# Mutations in a minibinder designed against prephenate dehydrogenase

The target was prephenate dehydrogenase from Pseudoalteromonas, possibly a single domain of it.

Target sequence: MNPVIEQLNNNLQLLYRQALDADSQLDALQKSGHGKFSALFKQEAGFSFEAKRFKPYILDIAADVEILSKQESLDKNKLESTVIKLQKVHQLLANFKNK

Starting minibinder: MSDKERIRRLAIKLIVLKQNLEIAIAFSRQAGDEEVLREAKEALREFREIKRAIKEGEGDLEELIRRFEEFRERVNRLYEEGFRIMLKDLRSN

All structures and outcomes described here were predicted by a structural model and, although plausible, have not been verified by experiment.

## I23→S

Serine replaced I23 in binder helix 1, which lay against target Q7, L8 and N11. Predicted affinity fell sharply, and the starting design remained the current lead. The mutant could not be placed reliably on the target. A small polar side chain probably could not cover the surface that the branched hydrocarbon of isoleucine had buried.

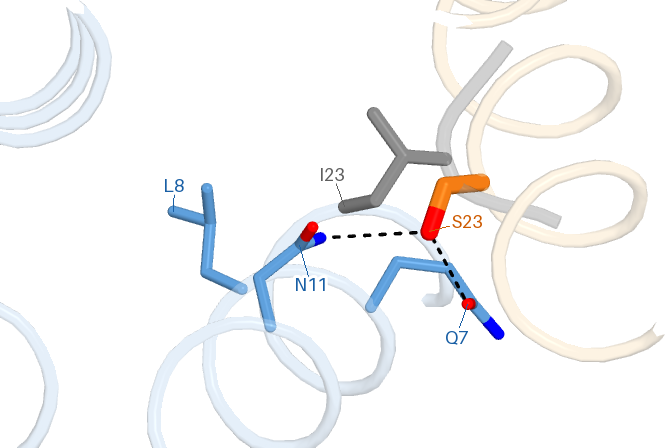
I23→S, with the old side chain in gray, the new one in orange and target Q7, L8 and N11 in blue. The close-ups each come from a single predicted structure, whose polar contacts are dashed; the discussion ignores those that don't recur across predictions.

## Q30→R

Binder Q30, farther along helix 1, touched target V4 and was changed to arginine. The mutation was predicted to be harmless, but brought no gain and was not kept. R30 still reached V4, while placing its positive charge near that of target K76. The preserved packing may have offset any repulsion.

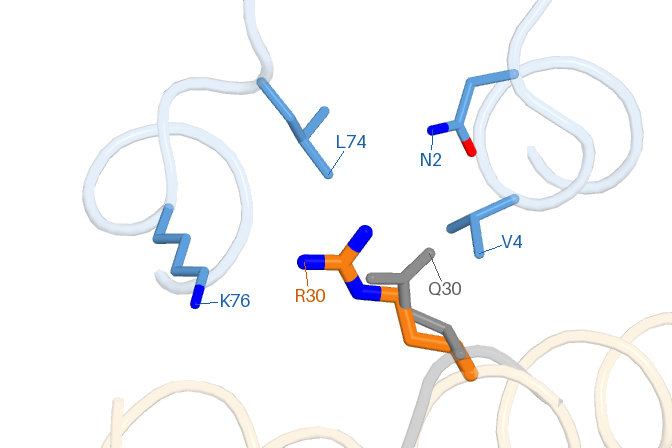
Q30→R beside target N2, V4, L74 and K76.

## F27→M

In binder helix 1, F27 sat against a hydrophobic cluster of target V4, L8 and V83. With methionine in its place, the modelled interaction got much weaker, and F27 was retained. No dependable binding geometry emerged. Methionine is also hydrophobic, but its flexible chain probably could not substitute for a broad, rigid ring.

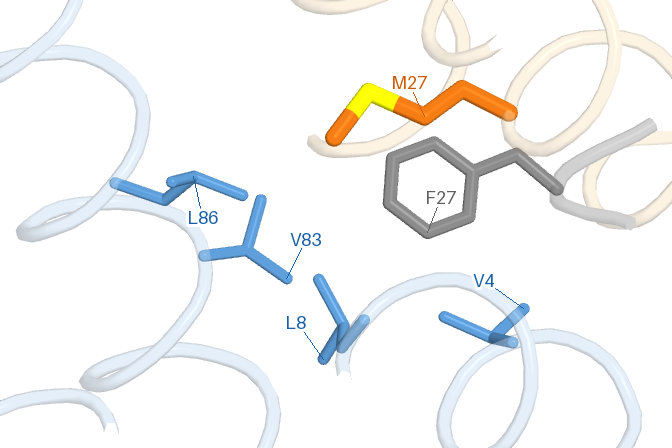
F27→M with target V4, L8, V83 and L86.

## F27→L

Leucine was next substituted for binder F27, the ring contacting target V4, L8 and V83. This mutant came out far behind the current lead in the prediction and was dropped. Its position on the target was uncertain. As with methionine, hydrophobicity alone seemed insufficient, perhaps because leucine lacks the reach and flat face of phenylalanine.

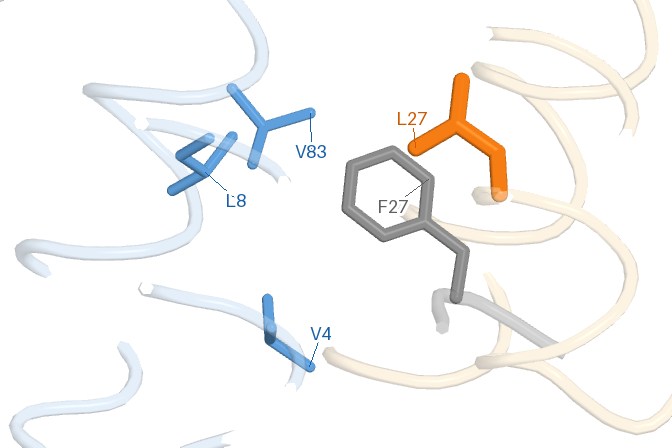
F27→L with target V4, L8 and V83.

## R91→N

R91, in binder helix 3, rested on target E80 and formed a salt bridge with it. Changing it to asparagine was predicted to be very harmful, so arginine stayed.

N91 touched target K76 instead, and contacts shifted far from the mutation. Binder Q19 exchanged its hydrogen bonds to target Q7 for hydrogen bonding to target N11, against which it no longer packed. Binder N20 gained a hydrogen bond to target H90, and binder V16 met target L14. The salt bridge, which a short neutral amide cannot make, may have held the binder in register.

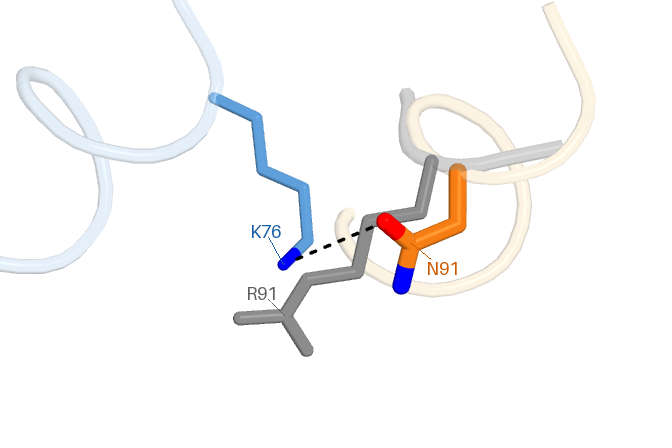
R91→N near target K76, with the old binder laid onto the new pose.

## Q19→L

Leucine replaced Q19 in binder helix 1, which hydrogen-bonded to the backbone and side chain of target Q7 and lay against target N10, N11 and L14. Predicted affinity fell, and the current lead was unchanged. L19 contacted only L14, which binder V16 now also touched. That nonpolar contact apparently did not make up for what the amide had provided.

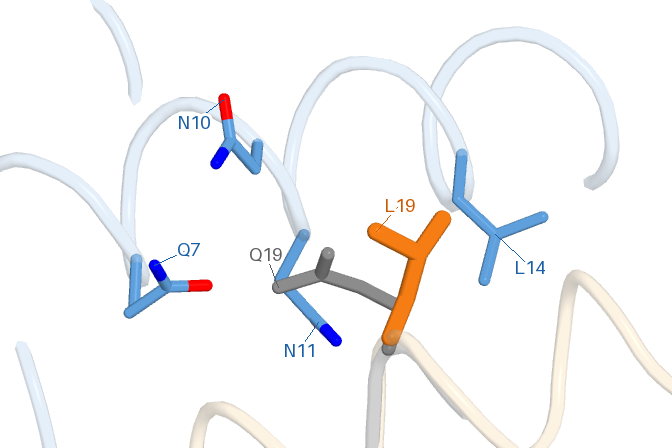
Q19→L with target Q7, N10, N11 and L14.

## Q19→F

Binder Q19, with its hydrogen bonds to target Q7 and its packing along target N10, N11 and L14, was then changed to phenylalanine. The mutant came out about level in the prediction and was not carried forward. F19 lost the hydrogen bonds but covered N10 as well as L14, and binder V16 again reached L14. The larger ring may have recovered through packing what leucine could not.

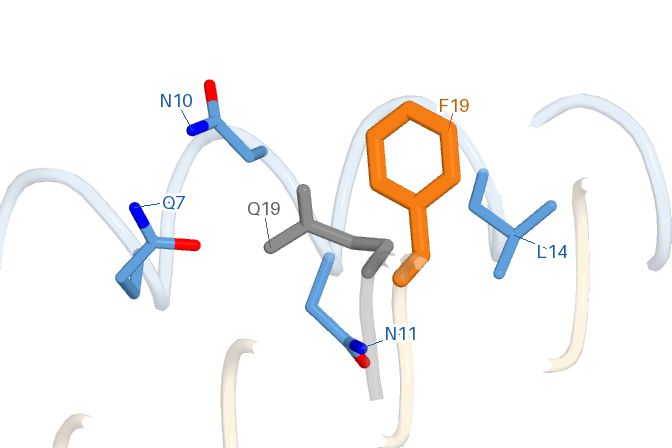
Q19→F with target Q7, N10, N11 and L14.

## L90→M

L90 in binder helix 3, nestled among target K76, L79 and E80, was mutated to methionine. The modelled interaction got far weaker, and the mutation was discarded. The complex was too uncertain for new contacts to be assigned. The site may need the compact, forked end of leucine, which a longer unbranched chain does not reproduce.

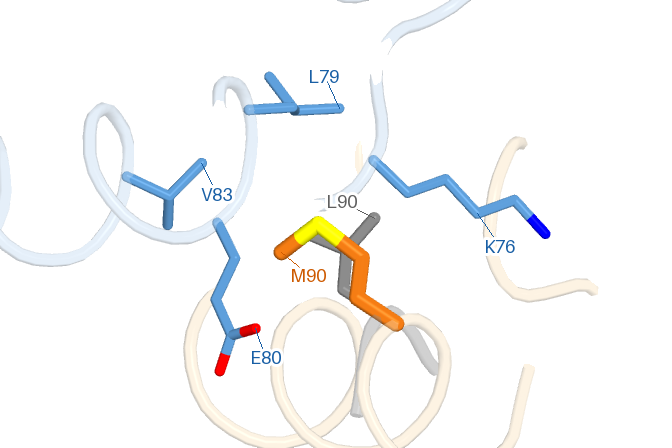
L90→M among target K76, L79, E80 and V83.

## F27→H

Histidine took the place of binder F27, which packed against target V4, L8 and V83. Predicted affinity fell steeply, leaving the current lead in place. The model found no convincing arrangement for this mutant. Histidine is aromatic, but its smaller, polar ring was probably a poor match for purely aliphatic neighbors. Taken with the methionine and leucine mutants, this suggested a need for both ring shape and hydrophobicity.

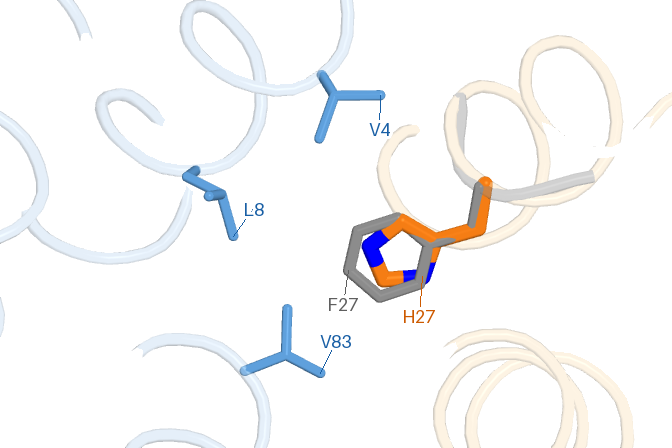
F27→H with target V4, L8 and V83, the mutant laid onto the earlier design's pose.

## A26→K

A26 in binder helix 1, whose methyl group touched target V4 and Q7, was changed to lysine. The prediction put this mutant far behind, and alanine was kept. No trustworthy placement on the target was obtained. An alanine in contact usually implies closely approaching helices, so there may have been no room for a long, charged side chain.

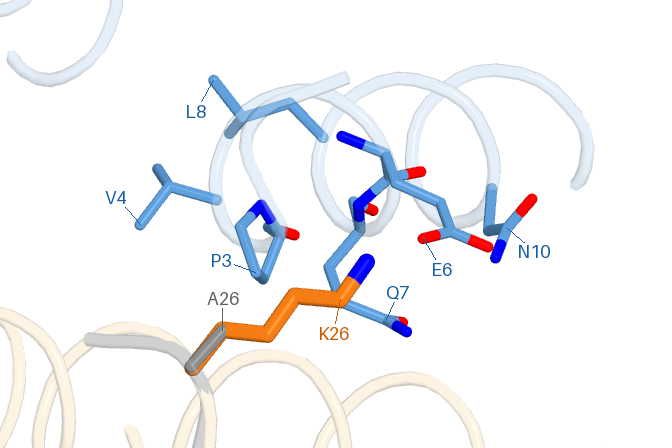
A26→K with target P3, V4, E6, Q7, L8 and N10, the mutant laid onto the earlier design's pose.

## Q30→Y

Tyrosine replaced binder Q30, whose only target partner was V4. Predicted affinity rose, and this mutant became the current lead. Y30 kept the V4 contact and extended to L74 in a target loop, although binder A26 no longer touched V4. The ring probably helped by burying additional hydrophobic surface, since neither glutamine nor arginine had packed against L74.

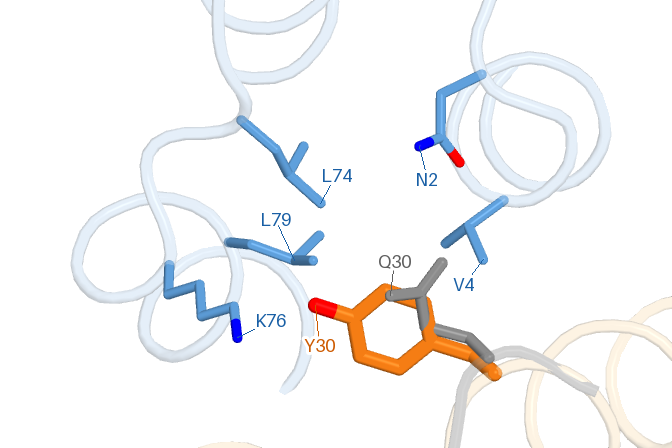
Q30→Y beside target N2, V4, L74, K76 and L79.

## R72→Q

In the current lead, now carrying Y30, glutamine replaced R72, a residue of binder helix 3 with no persistent target contact. Predicted affinity was essentially unchanged, and the mutation was not adopted. Q72 made no lasting contact either, consistent with a position outside the interface where charge mattered little.

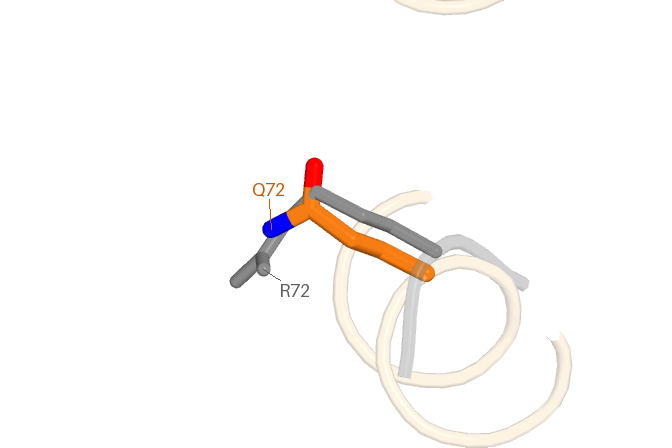
R72→Q, with no target residue close enough to be drawn.

## L90→I

Binder L90, in contact with target K76, L79 and E80, was changed to its isomer isoleucine. The modelled interaction got weaker, so leucine remained. I90 still touched L79 and E80 but not K76. Elsewhere, binder Q19 lost its hydrogen bond to the side chain of target Q7 and its contact with target N10, and binder M86 parted from target V4. Branching nearer the backbone probably shortened the side chain's reach and may have shifted the binder.

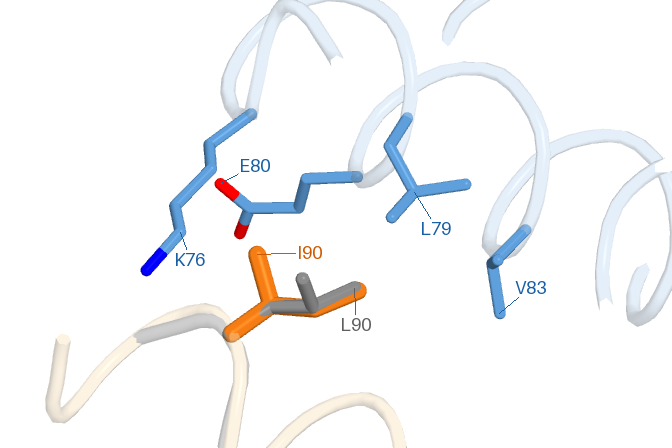
L90→I among target K76, L79, E80 and V83.

## I23→S in the Y30 background

Serine was substituted for binder I23, the neighbor of target Q7, L8 and N11, this time alongside Y30. The mutation was predicted to be strongly harmful and was rejected.

S23 hydrogen-bonded to Q7 and N11, including a backbone hydrogen bond with Q7, but did not touch L8. Binder Y79 gained packing and a hydrogen bond with target N11, while binder F27 gained target Q7 and lost target V83. Binder Q19 lost its bond to the Q7 side chain and its packing against N11. The new polar contacts apparently could not replace hydrophobic burial, perhaps because such groups must first give up hydrogen bonds to water.

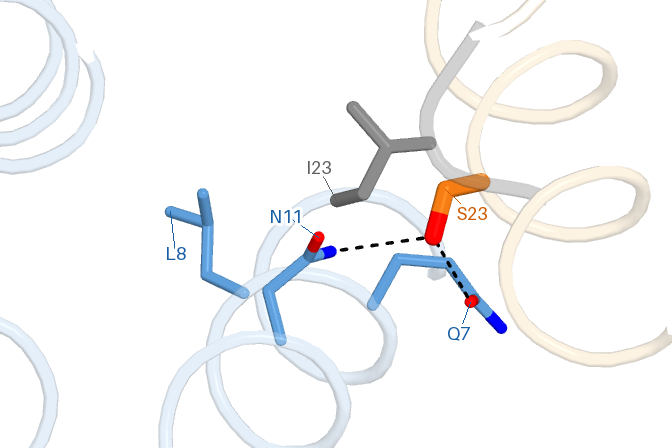
I23→S in the Y30 background, with target Q7, L8 and N11.

## Y79→M

Y79 in binder helix 3 leaned against target H90 and hydrogen-bonded to it. With methionine there, the mutant came out ahead in the prediction and became the current lead, carrying Q30→Y/Y79→M. M79 touched H90 without the hydrogen bond, and binder F83 now reached H90 too. The slimmer, flexible side chain may have let the neighboring ring settle closer, outweighing the lost polar contact.

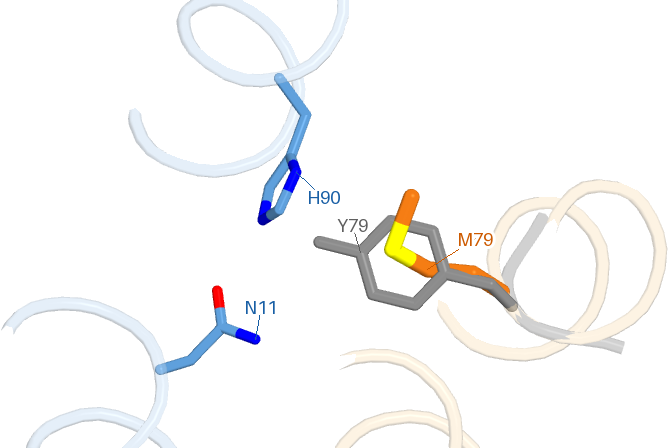
Y79→M with target N11 and H90.

## L90→I in the Y30/M79 background

Isoleucine replaced binder L90, which in the current lead still lay against target K76, L79 and E80. Predicted affinity fell, and the mutation was set aside. I90 again kept L79 and E80 but missed K76. Binder Y30 also lost target L74, and binder M86 lost target V4. The recurring losses suggested that leucine's shape helped to seat this whole end of the interface.

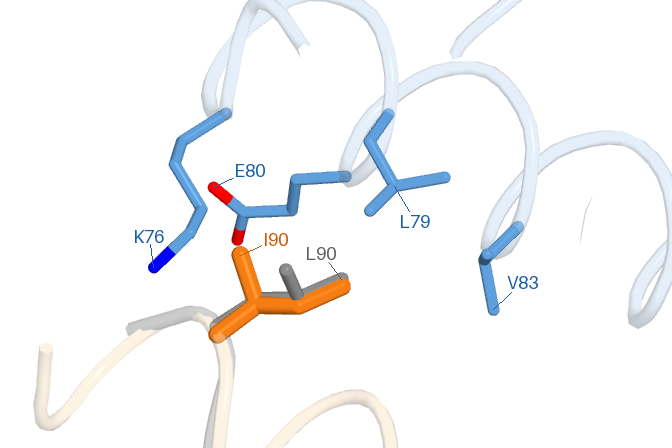
L90→I in the Y30/M79 background, with target K76, L79, E80 and V83.

## I23→S in the Y30/M79 background

Binder I23, which now packed against target Q7 and L8, was mutated to serine. The modelled interaction got much weaker, and isoleucine was retained. The mutant had no well-defined position on the target. Y30 and M79 apparently could not compensate for removing nonpolar bulk from the middle of the interface.

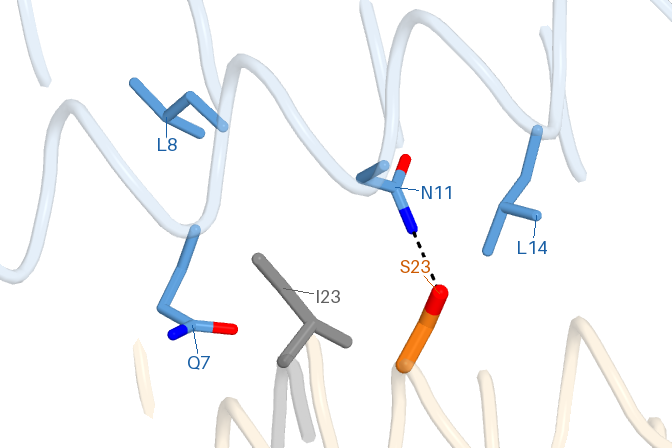
I23→S in the Y30/M79 background, with target Q7, L8, N11 and L14.

## Q30→Y/Y79→M

The best design overall carried Q30→Y/Y79→M. It came out far ahead of the starting minibinder in the prediction, and its interface was modelled with confidence.

Final sequence: MSDKERIRRLAIKLIVLKQNLEIAIAFSRYAGDEEVLREAKEALREFREIKRAIKEGEGDLEELIRRFEEFRERVNRLMEEGFRIMLKDLRSN

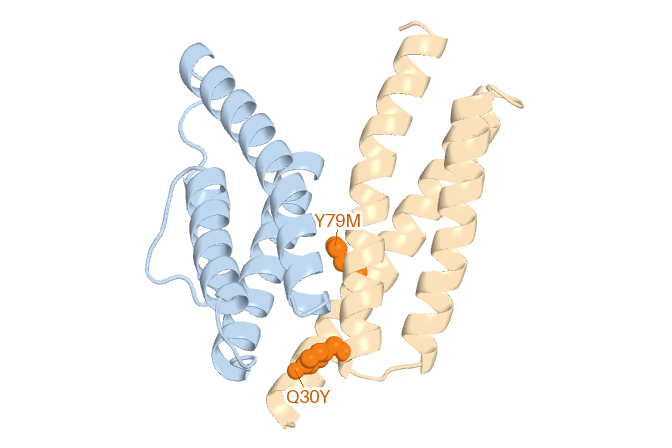
The whole final complex, with the target in pale blue, the binder in pale orange and the side chains introduced by Q30→Y/Y79→M as orange spheres.

The predictions favored a closely fitted hydrophobic face on binder helices 1 and 3. On helix 1, this meant isoleucine at 23 against target Q7 and L8, a small alanine at 26, phenylalanine at 27 against target V4, L8 and V83, and tyrosine at 30 reaching target L74. On helix 3, it meant flexible methionine at 79 beside target H90 and leucine at 90 among target K76, L79 and E80. Binder F83, M86 and L87 completed this face, but were never varied.

Around that core, the predictions favored arginine at binder position 91, paired with target E80. Binder position 19 accepted either hydrogen-bonding glutamine or a broad phenylalanine ring, whereas leucine fell behind. Binder N20 hydrogen-bonded to target N11, although its importance was untested.

The changes to avoid in the binder, according to the predictions, were a small polar residue at 23, a long charged one at 26, a short neutral one at 91, and even conservative-looking replacements of F27 or L90. Side-chain shape and nonpolar burial appeared to matter more to this target than additional hydrogen bonds.